Engineer: The target is ATP synthase mitochondrial F1 complex assembly factor 2.

Target sequence: MHMTTLCNTALDNPTQRNKDQMITAALKFLETDTVCYRVDEPYGLVDLQKNEWDPVLQWTENRYNVTIGSSSSILGPEIPEATKDTLRQHLNSYNFWSLTGFEYVITQLKSVVLSLGIIDRHLSVEQAVLLSRLEEEYQIRCWGSVEWAHDYDTYELRARTAAGALFVHLTSESSTVKHKLMQD

Starting minibinder: SEEERQYAALRRIIEIFKKFYERVPPEEREARFEKFMKVLPEIVRGMSASELERVAEALERLAQ

Modelled complex:
């Protein structure tokens, strides 16, 4: 395979090239996904992550028939290539605009898993935002909160997450997303 | 009133969709609008007027 051939292919299909770059970035983000990157101390937070994140992770693995896993290693979980291939096929079914919305939600929640949960309507926006801030919720249990600052950050995150999800649905083509929405 | 502000923010969100539908193939516009109107209340459930206004603002930036 020659670099010149790769460059020419990219130039001939610029819209698909941009989608491929966004999908690749999203799959890389999965390696540091908030839901998949676990602590090993303190016990209270370990237990909270297990009880709150494992069900969402299991739902994702079952829904997409993939293996993702979780890890307390600084390198994160080792994501199988088959998982990346399957999720790449799923993400490639979205058009460019919908992927922009998907990427926005991932950026807000720092999680591909939580973003899939929102877009597939498994999670409400409120649920996903709380799950994305689980460590902050633990600290509030332990030390209390600066109510104004915490409330403001949470409200902004809910609004941005909702906007991203609405944008995906606004821009989605009919085939894959339409079938899911019509089932509900 | 709070309710009046909520309705105004929701109308703003729906107007963003209407402006964007020119980018949608004509044969898909009505189906996508129906889908959007089913999903919108579920996504914004329980939001205050202030939150809905922030949603509209973020959505406007995404739609540009």
């Amino acid at each position: 395979m020659h670099m010149t051939t790769l460059c020419n292919t990219a130039l001939d299909n610029p819209t698909q090239r941009n989608k491929d770059q966004m999908i690749t970035a999203a799959l890389k983000f999965l390696e540091t996904d908030t839901v998949c990157y676990r602590v090993d101390e303190p016990y209270g937070l370990v237990d909270l992550q297990k009880n709150e994140w494992d069900p969402v992770l299991q739902w994702t693995e079952n829904r997409y028939n993939v293996t993702i896993g979780s890890s307390s290693s600084i390198l994160g979980p080792e994501i199988p290539e088959a998982t990346k291939d399957t999720l790449r096929q799923h993400l490639n079914s979205y058009n460019f605009w919908s992927l922009t919305g998907f990427e926005y939600v991932i950026t807000q929640l720092k999680s591909v898993v939580l973003s899939l949960g929102i877009i597939d309507r498994h999670l409400s926006v409120e649920q996903a935002v709380l799950l994305s801030r689980l460590e902050e919720e633990y600290q509030i249990r332990c030390w209390g909160s600066v109510e104004w600052a915490h409330d403001y950050d949470t409200y902004e995150l809910r609004a941005r997450t909702a906007a991203g999800a609405l944008f995906v649905h606004l821009t989605s083509e009919s085939s894959t997303v339409k079938h899911k929405l019509m089932q509900d | 009133s709070e309710e009046e502000r909520q309705y105004a923010a929701l109308r703003r969100i729906i107007e963003i969709f209407k402006k964007f539908y020119e980018r949608v193939p004509p044969e898909e516009r009505e189906a996508r609008f129906e889908k959007f109107m089913k999903v919108l209340p579920e996504i914004v459930r329980g939001m205050s007027a202030s939150e809905l206004e922030r949603v509209a603002e973020a959505l406007e930036r995404l739609a540009q």

Analyst: All structures and binding effects here are computed, not measured, and may be mistaken.

Engineer: Binder V55, in helix 3, rests against target A159 and A163. True or false: V55I weakens predicted binding.

Analyst: False; it is predicted to bind about as well. Isoleucine adds target A162 while binder L62 loses A163, perhaps an even trade. Valine stays.

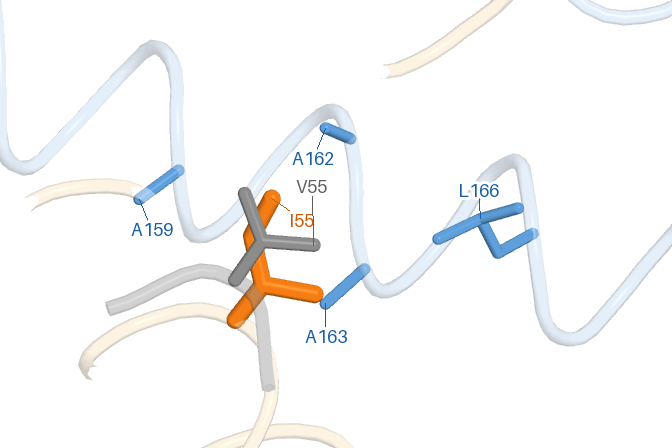
V55I beside target A159, A162, A163 and L166, with the old side chain gray, the new one orange and target residues blue. In every panel, a dashed line is a polar contact in that particular model; the text counts only contacts that most of the models share.

Engineer: Binder K35, in helix 2, grazes target H169, S172 and E173. Tell me whether K35R makes binding better or worse.

Analyst: Far better, by prediction, so it is kept. Arginine only brushes target S172, E173 and S174, but binder E28 gains a hydrogen bond to the S174 backbone. The benefit may be indirect.

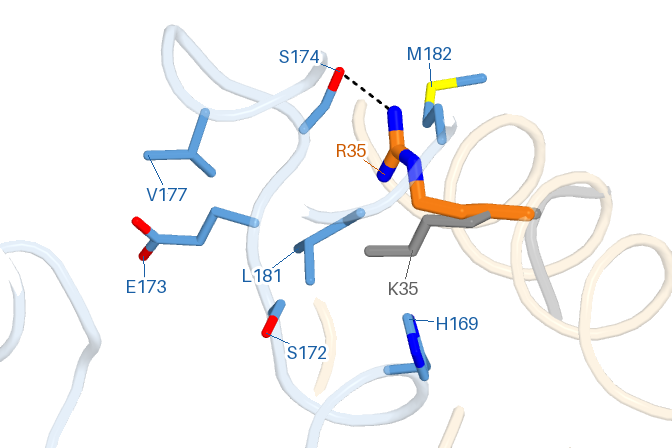
K35R near target H169, S172, E173 and S174.

Engineer: Binder I13, in helix 1, just reaches target L166. Is binding lost with I13L?

Analyst: No, predicted binding is preserved. Leucine makes no lasting contact, so this conservative replacement probably has little to disturb. I13 stays.

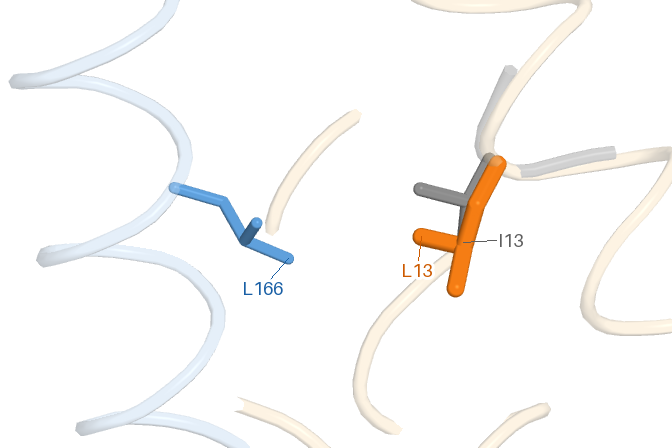
I13L near target L166.

Engineer: Binder R32, in helix 2, hydrogen-bonds to the backbone of target T171 and S172 and touches E173. Does R32H improve on the best design so far?

Analyst: No, predicted binding declines. The binder sits differently, and histidine has no stable contact. Losing those backbone bonds may be the cost in this sequence, and the replacement is dropped.

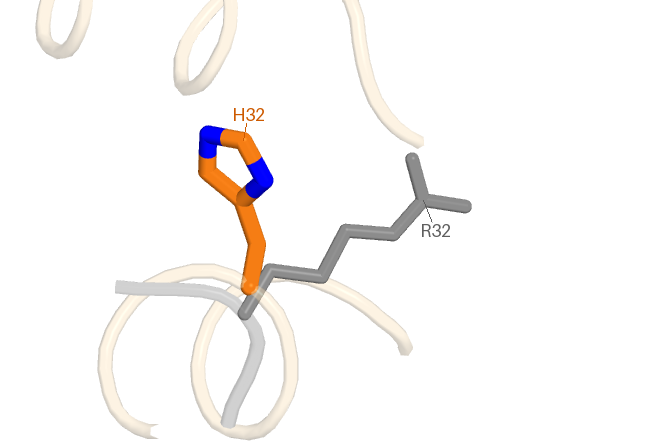
R32H, with the old binder overlaid on the new pose and no target residue close enough to draw.

Engineer: Binder E51, in helix 3, lies against target Y155 and forms a salt bridge with R158. True or false: E51P weakens binding.

Analyst: True, it is predicted to bind far less well. Both contacts vanish and the pose changes. Proline cannot pair with arginine's charge and may also distort the helix. E51 stays.

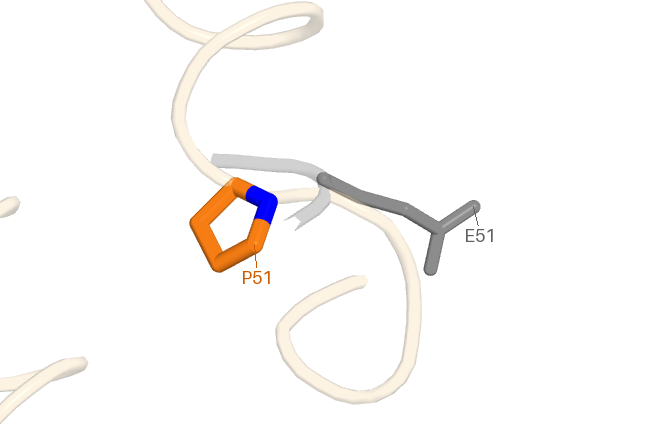
E51P, with the old binder overlaid on the new pose and no target residue within drawing range.

Engineer: This round combines I13K, F20I and R54V. In binder helix 1, I13 grazes target L166 and F20 touches L170 and T171; in helix 3, R54 forms a salt bridge with target E156. Better or worse?

Analyst: Worse, as modelled, so none is kept. K13 has no stable contact, I20 meets target W97, F167 and L170, and V54 meets A159. The lost salt bridge could matter, but the three effects cannot be separated.

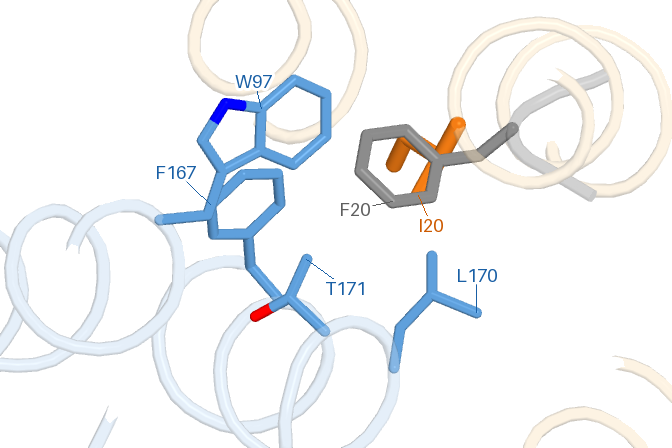
F20I among target W97, F167, L170 and T171.

Engineer: Binder E42, in helix 2, currently just brushes target R121. Is binding lost with E42D?

Analyst: No, it holds in the prediction. Aspartate forms a salt bridge with R121, and binder S50 gains target Y155. Retaining the negative charge may be enough here. E42 stays.

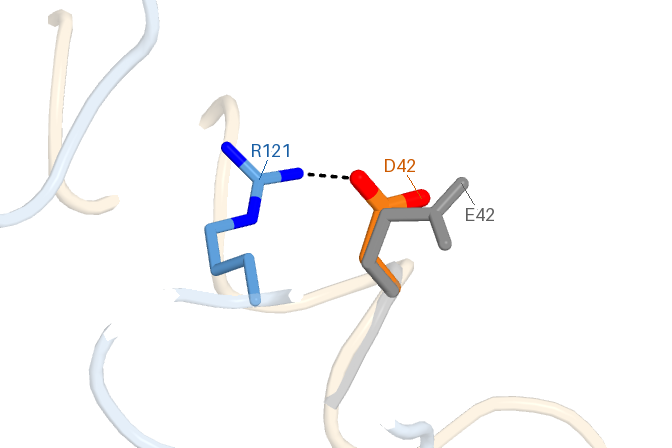
E42D beside target R121.

Engineer: Binder I43, in helix 2, nestles against target A162, A165 and L166. Does I43W improve binding?

Analyst: No, predicted binding falls sharply, and the binder cannot be placed reliably. Tryptophan is probably too bulky for this close fit against the target helix. I43 stays.

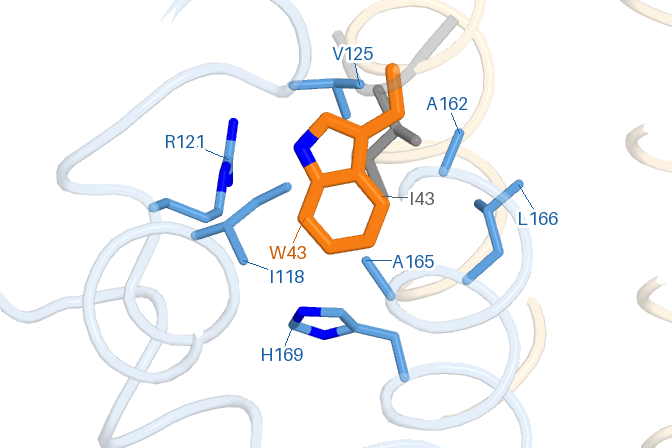
I43W with target A162, A165, L166 and their neighbors.

Engineer: Binder Y21, in helix 1, has no lasting target contact. True or false: Y21L binds less well than the best design so far.

Analyst: False; it is predicted to bind better and is carried forward. Leucine makes no lasting contact either. Binder R32 shifts a backbone hydrogen bond from target T171 to L170, while binder E28 loses its bond to S174 and binder L59 loses A163. These contacts don't explain the gain.

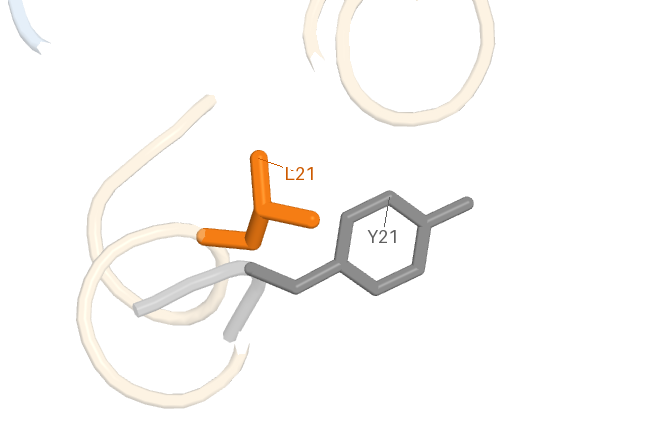
Y21L, with no target residue close enough to draw.

Engineer: Now take Y7R, F17A and R32H together. In binder helix 1, Y7 has no stable contact and F17 touches target L170. Binder R32 hydrogen-bonds to the backbone of target L170 and S172 and leans on S172. Better or worse?

Analyst: Better, by prediction, and all three are kept. R7 makes no stable contact, and A17 still touches L170. H32 keeps both bonds and lies against target T171, S172 and E173. Binder F20 gains target W97 and F167, and binder L21 gains L170. Since R32H alone hurt earlier, its surroundings seem to matter. Smaller residues at 17 and 21 may let this region settle, though no single replacement can take the credit.

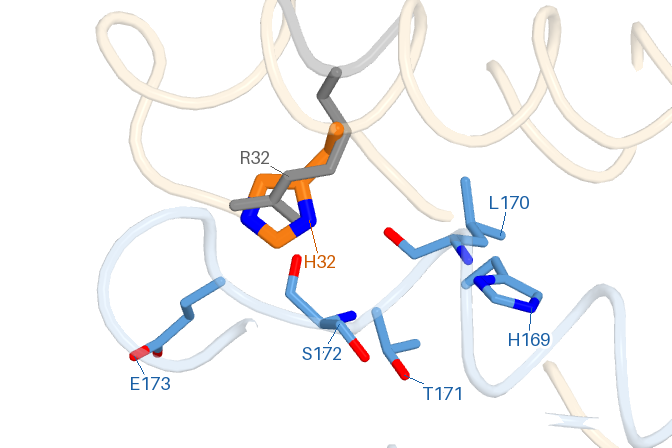
R32H beside target H169, L170, T171, S172 and E173.

Engineer: Binder A58, in helix 3, skims target Y104, R160 and A163. Is binding lost with A58I?

Analyst: No, predicted binding is about level. Isoleucine presses against all three plus A159. However, binder R54 now sits near the likewise positive target R160, which may offset the added packing. A58 stays.

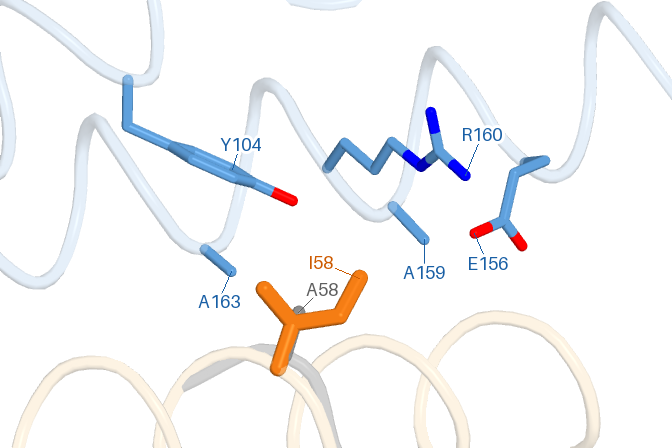
A58I among target Y104, A159, R160 and A163.

Engineer: Binder K38, in helix 2, touches target D184 and lies near the positive R121. Does K38Y improve on the best design so far?

Analyst: No, predicted binding is on a par. Tyrosine removes the like-charge pairing and rests on R121, but the D184 contact goes and binder V39 loses R121. These changes may cancel. K38 stays.

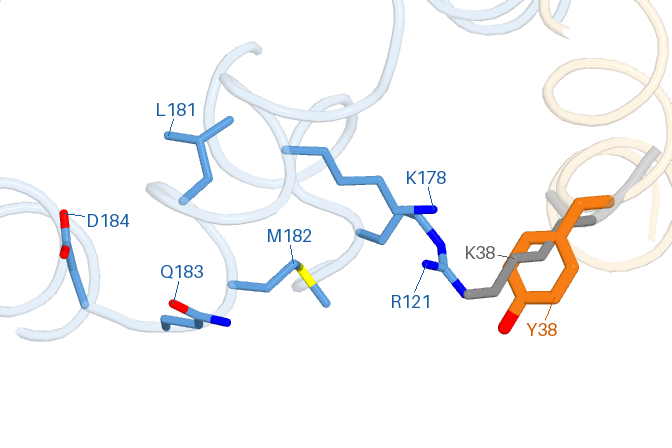
K38Y near target R121, L181, M182 and D184.

Engineer: In binder helix 2, F36 touches target L166 and L170, and V39 touches R121 and H169. In helix 3, L62 meets target Y104, A163 and F167. True or false: F36P, V39K and L62Y together weaken binding.

Analyst: True, predicted binding is far worse, with no dependable placement. Proline may break helix 2, lysine may repel R121, or tyrosine may crowd its site; this round cannot say which. None is kept.

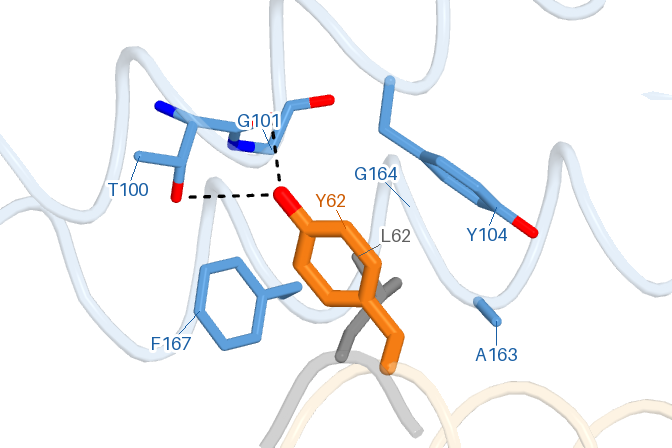
L62Y with target Y104, A163, G164 and F167.

Engineer: Binder R23, in helix 1, grazes target W97. In helix 3, E51 contacts target Y155 and R158, and L59 touches F167. Do R23M, E51D and L59R together leave binding better or worse?

Analyst: Worse in the prediction, so all are dropped. M23 rests on W97, D51 keeps the R158 salt bridge but loses Y155, and R59 meets target A163 and F167. Binder M47 and L62 lose R158 and A163, respectively. Lost packing or a charge on a hydrophobic patch could be responsible.

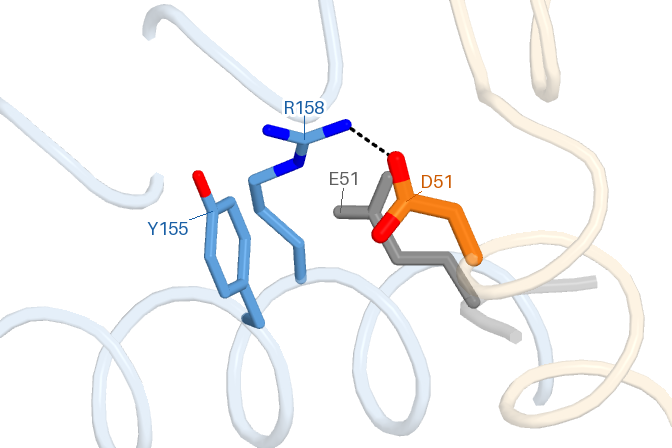
E51D beside target Y155 and R158.

Engineer: Binder V44, in helix 2, only just reaches target L166. Is binding lost with V44M?

Analyst: No, it is expected to hold. Methionine makes fuller contact with L166, perhaps redundantly, since binder F36, L40 and I43 already cover it. V44 stays.

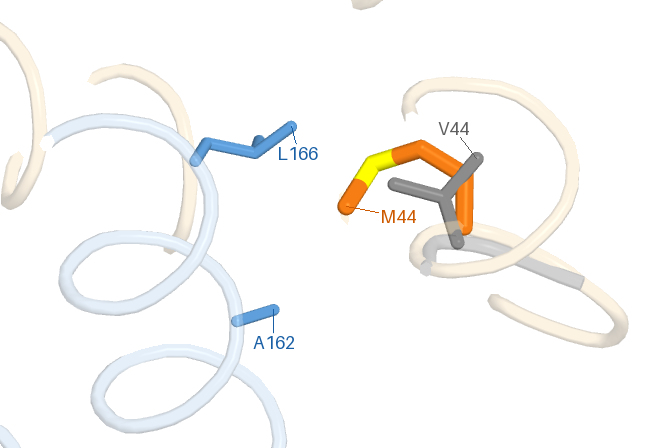
V44M near target A162 and L166.

Engineer: Binder V39 sits against target R121 and H169. Does V39A improve binding?

Analyst: No, modelled binding is comparable. Alanine keeps H169 and gives up R121, suggesting that contact contributes little. V39 stays.

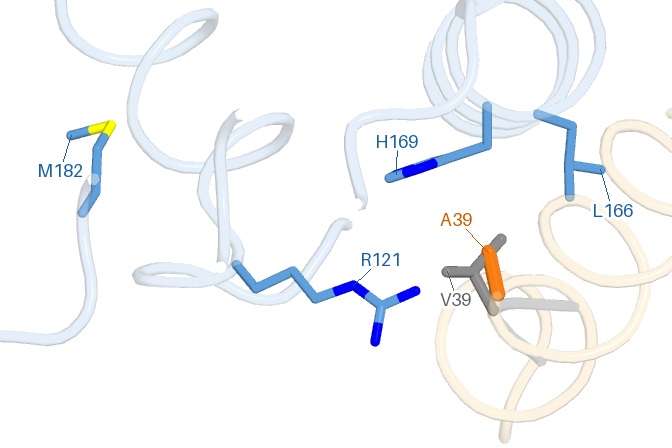
V39A near target R121, L166 and H169.

Engineer: Binder V55 still touches target A159 and A163. True or false: V55M binds less well than the best design so far.

Analyst: False; predicted binding is about equal. Methionine adds target A162 and L166, while binder M47 trades R158 for A162. As with isoleucine, the site seems to accept extra bulk without rewarding it. V55 stays.

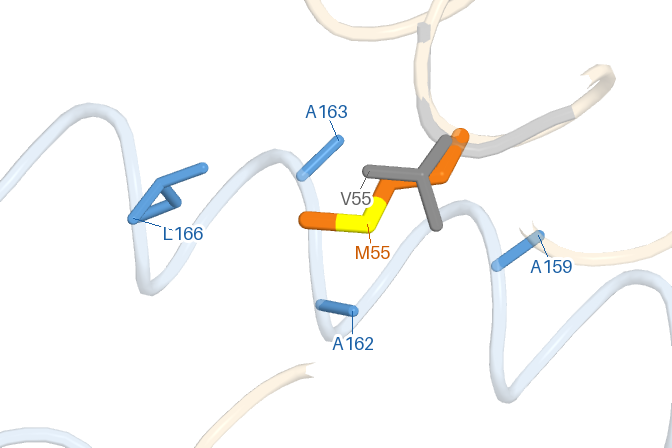
V55M among target A159, A162, A163 and L166.

Engineer: Which design ranks highest overall?

Analyst: The one carrying Y7R, F17A, Y21L, R32H and K35R. It is predicted to bind far better than the start, with a confidently modelled interface.

Its sequence: SEEERQRAALRRIIEIAKKFLERVPPEEREAHFERFMKVLPEIVRGMSASELERVAEALERLAQ

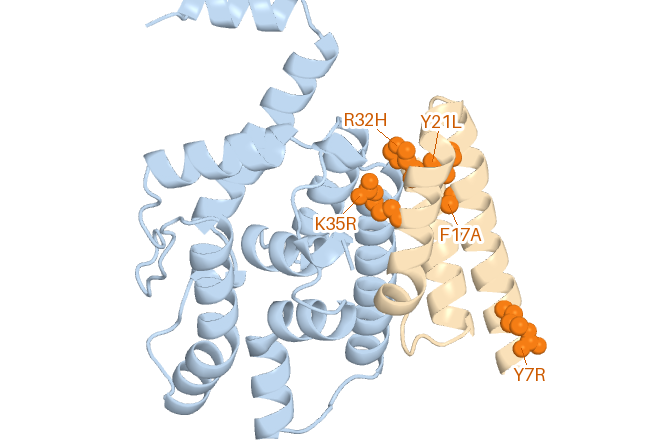
The final complex, with the target pale blue, the binder pale orange and side chains that differ from the start as orange spheres.

Engineer: What does this target want from a binder?

Analyst: The predictions favor hydrophobic coverage of the target helix from A159 to L170, supplied by binder F20, F36, L40, I43, V55, L59 and L62, with A17 and L21 also against L170. Position 43 appears to need a moderately sized aliphatic side chain.

Polar contacts flank that strip. Acidic binder E51 and E42 pair with target R158 and R121, and basic binder R54 pairs with target E156. Where the target helix ends, binder H32 and R35 hydrogen-bond to its backbone. Arginine is strongly favored over lysine at 35, while histidine at 32 fares well only in the design that also has R7, A17 and L21.

Larger hydrophobic side chains at binder 44, 55 or 58 bring no clear predicted gain. The predictions argue against tryptophan at 43 and proline at 51. Less certainly, because those replacements come in groups, they disfavor proline at 36, positive charge at 39 or 59, and giving up the salt bridge at 54.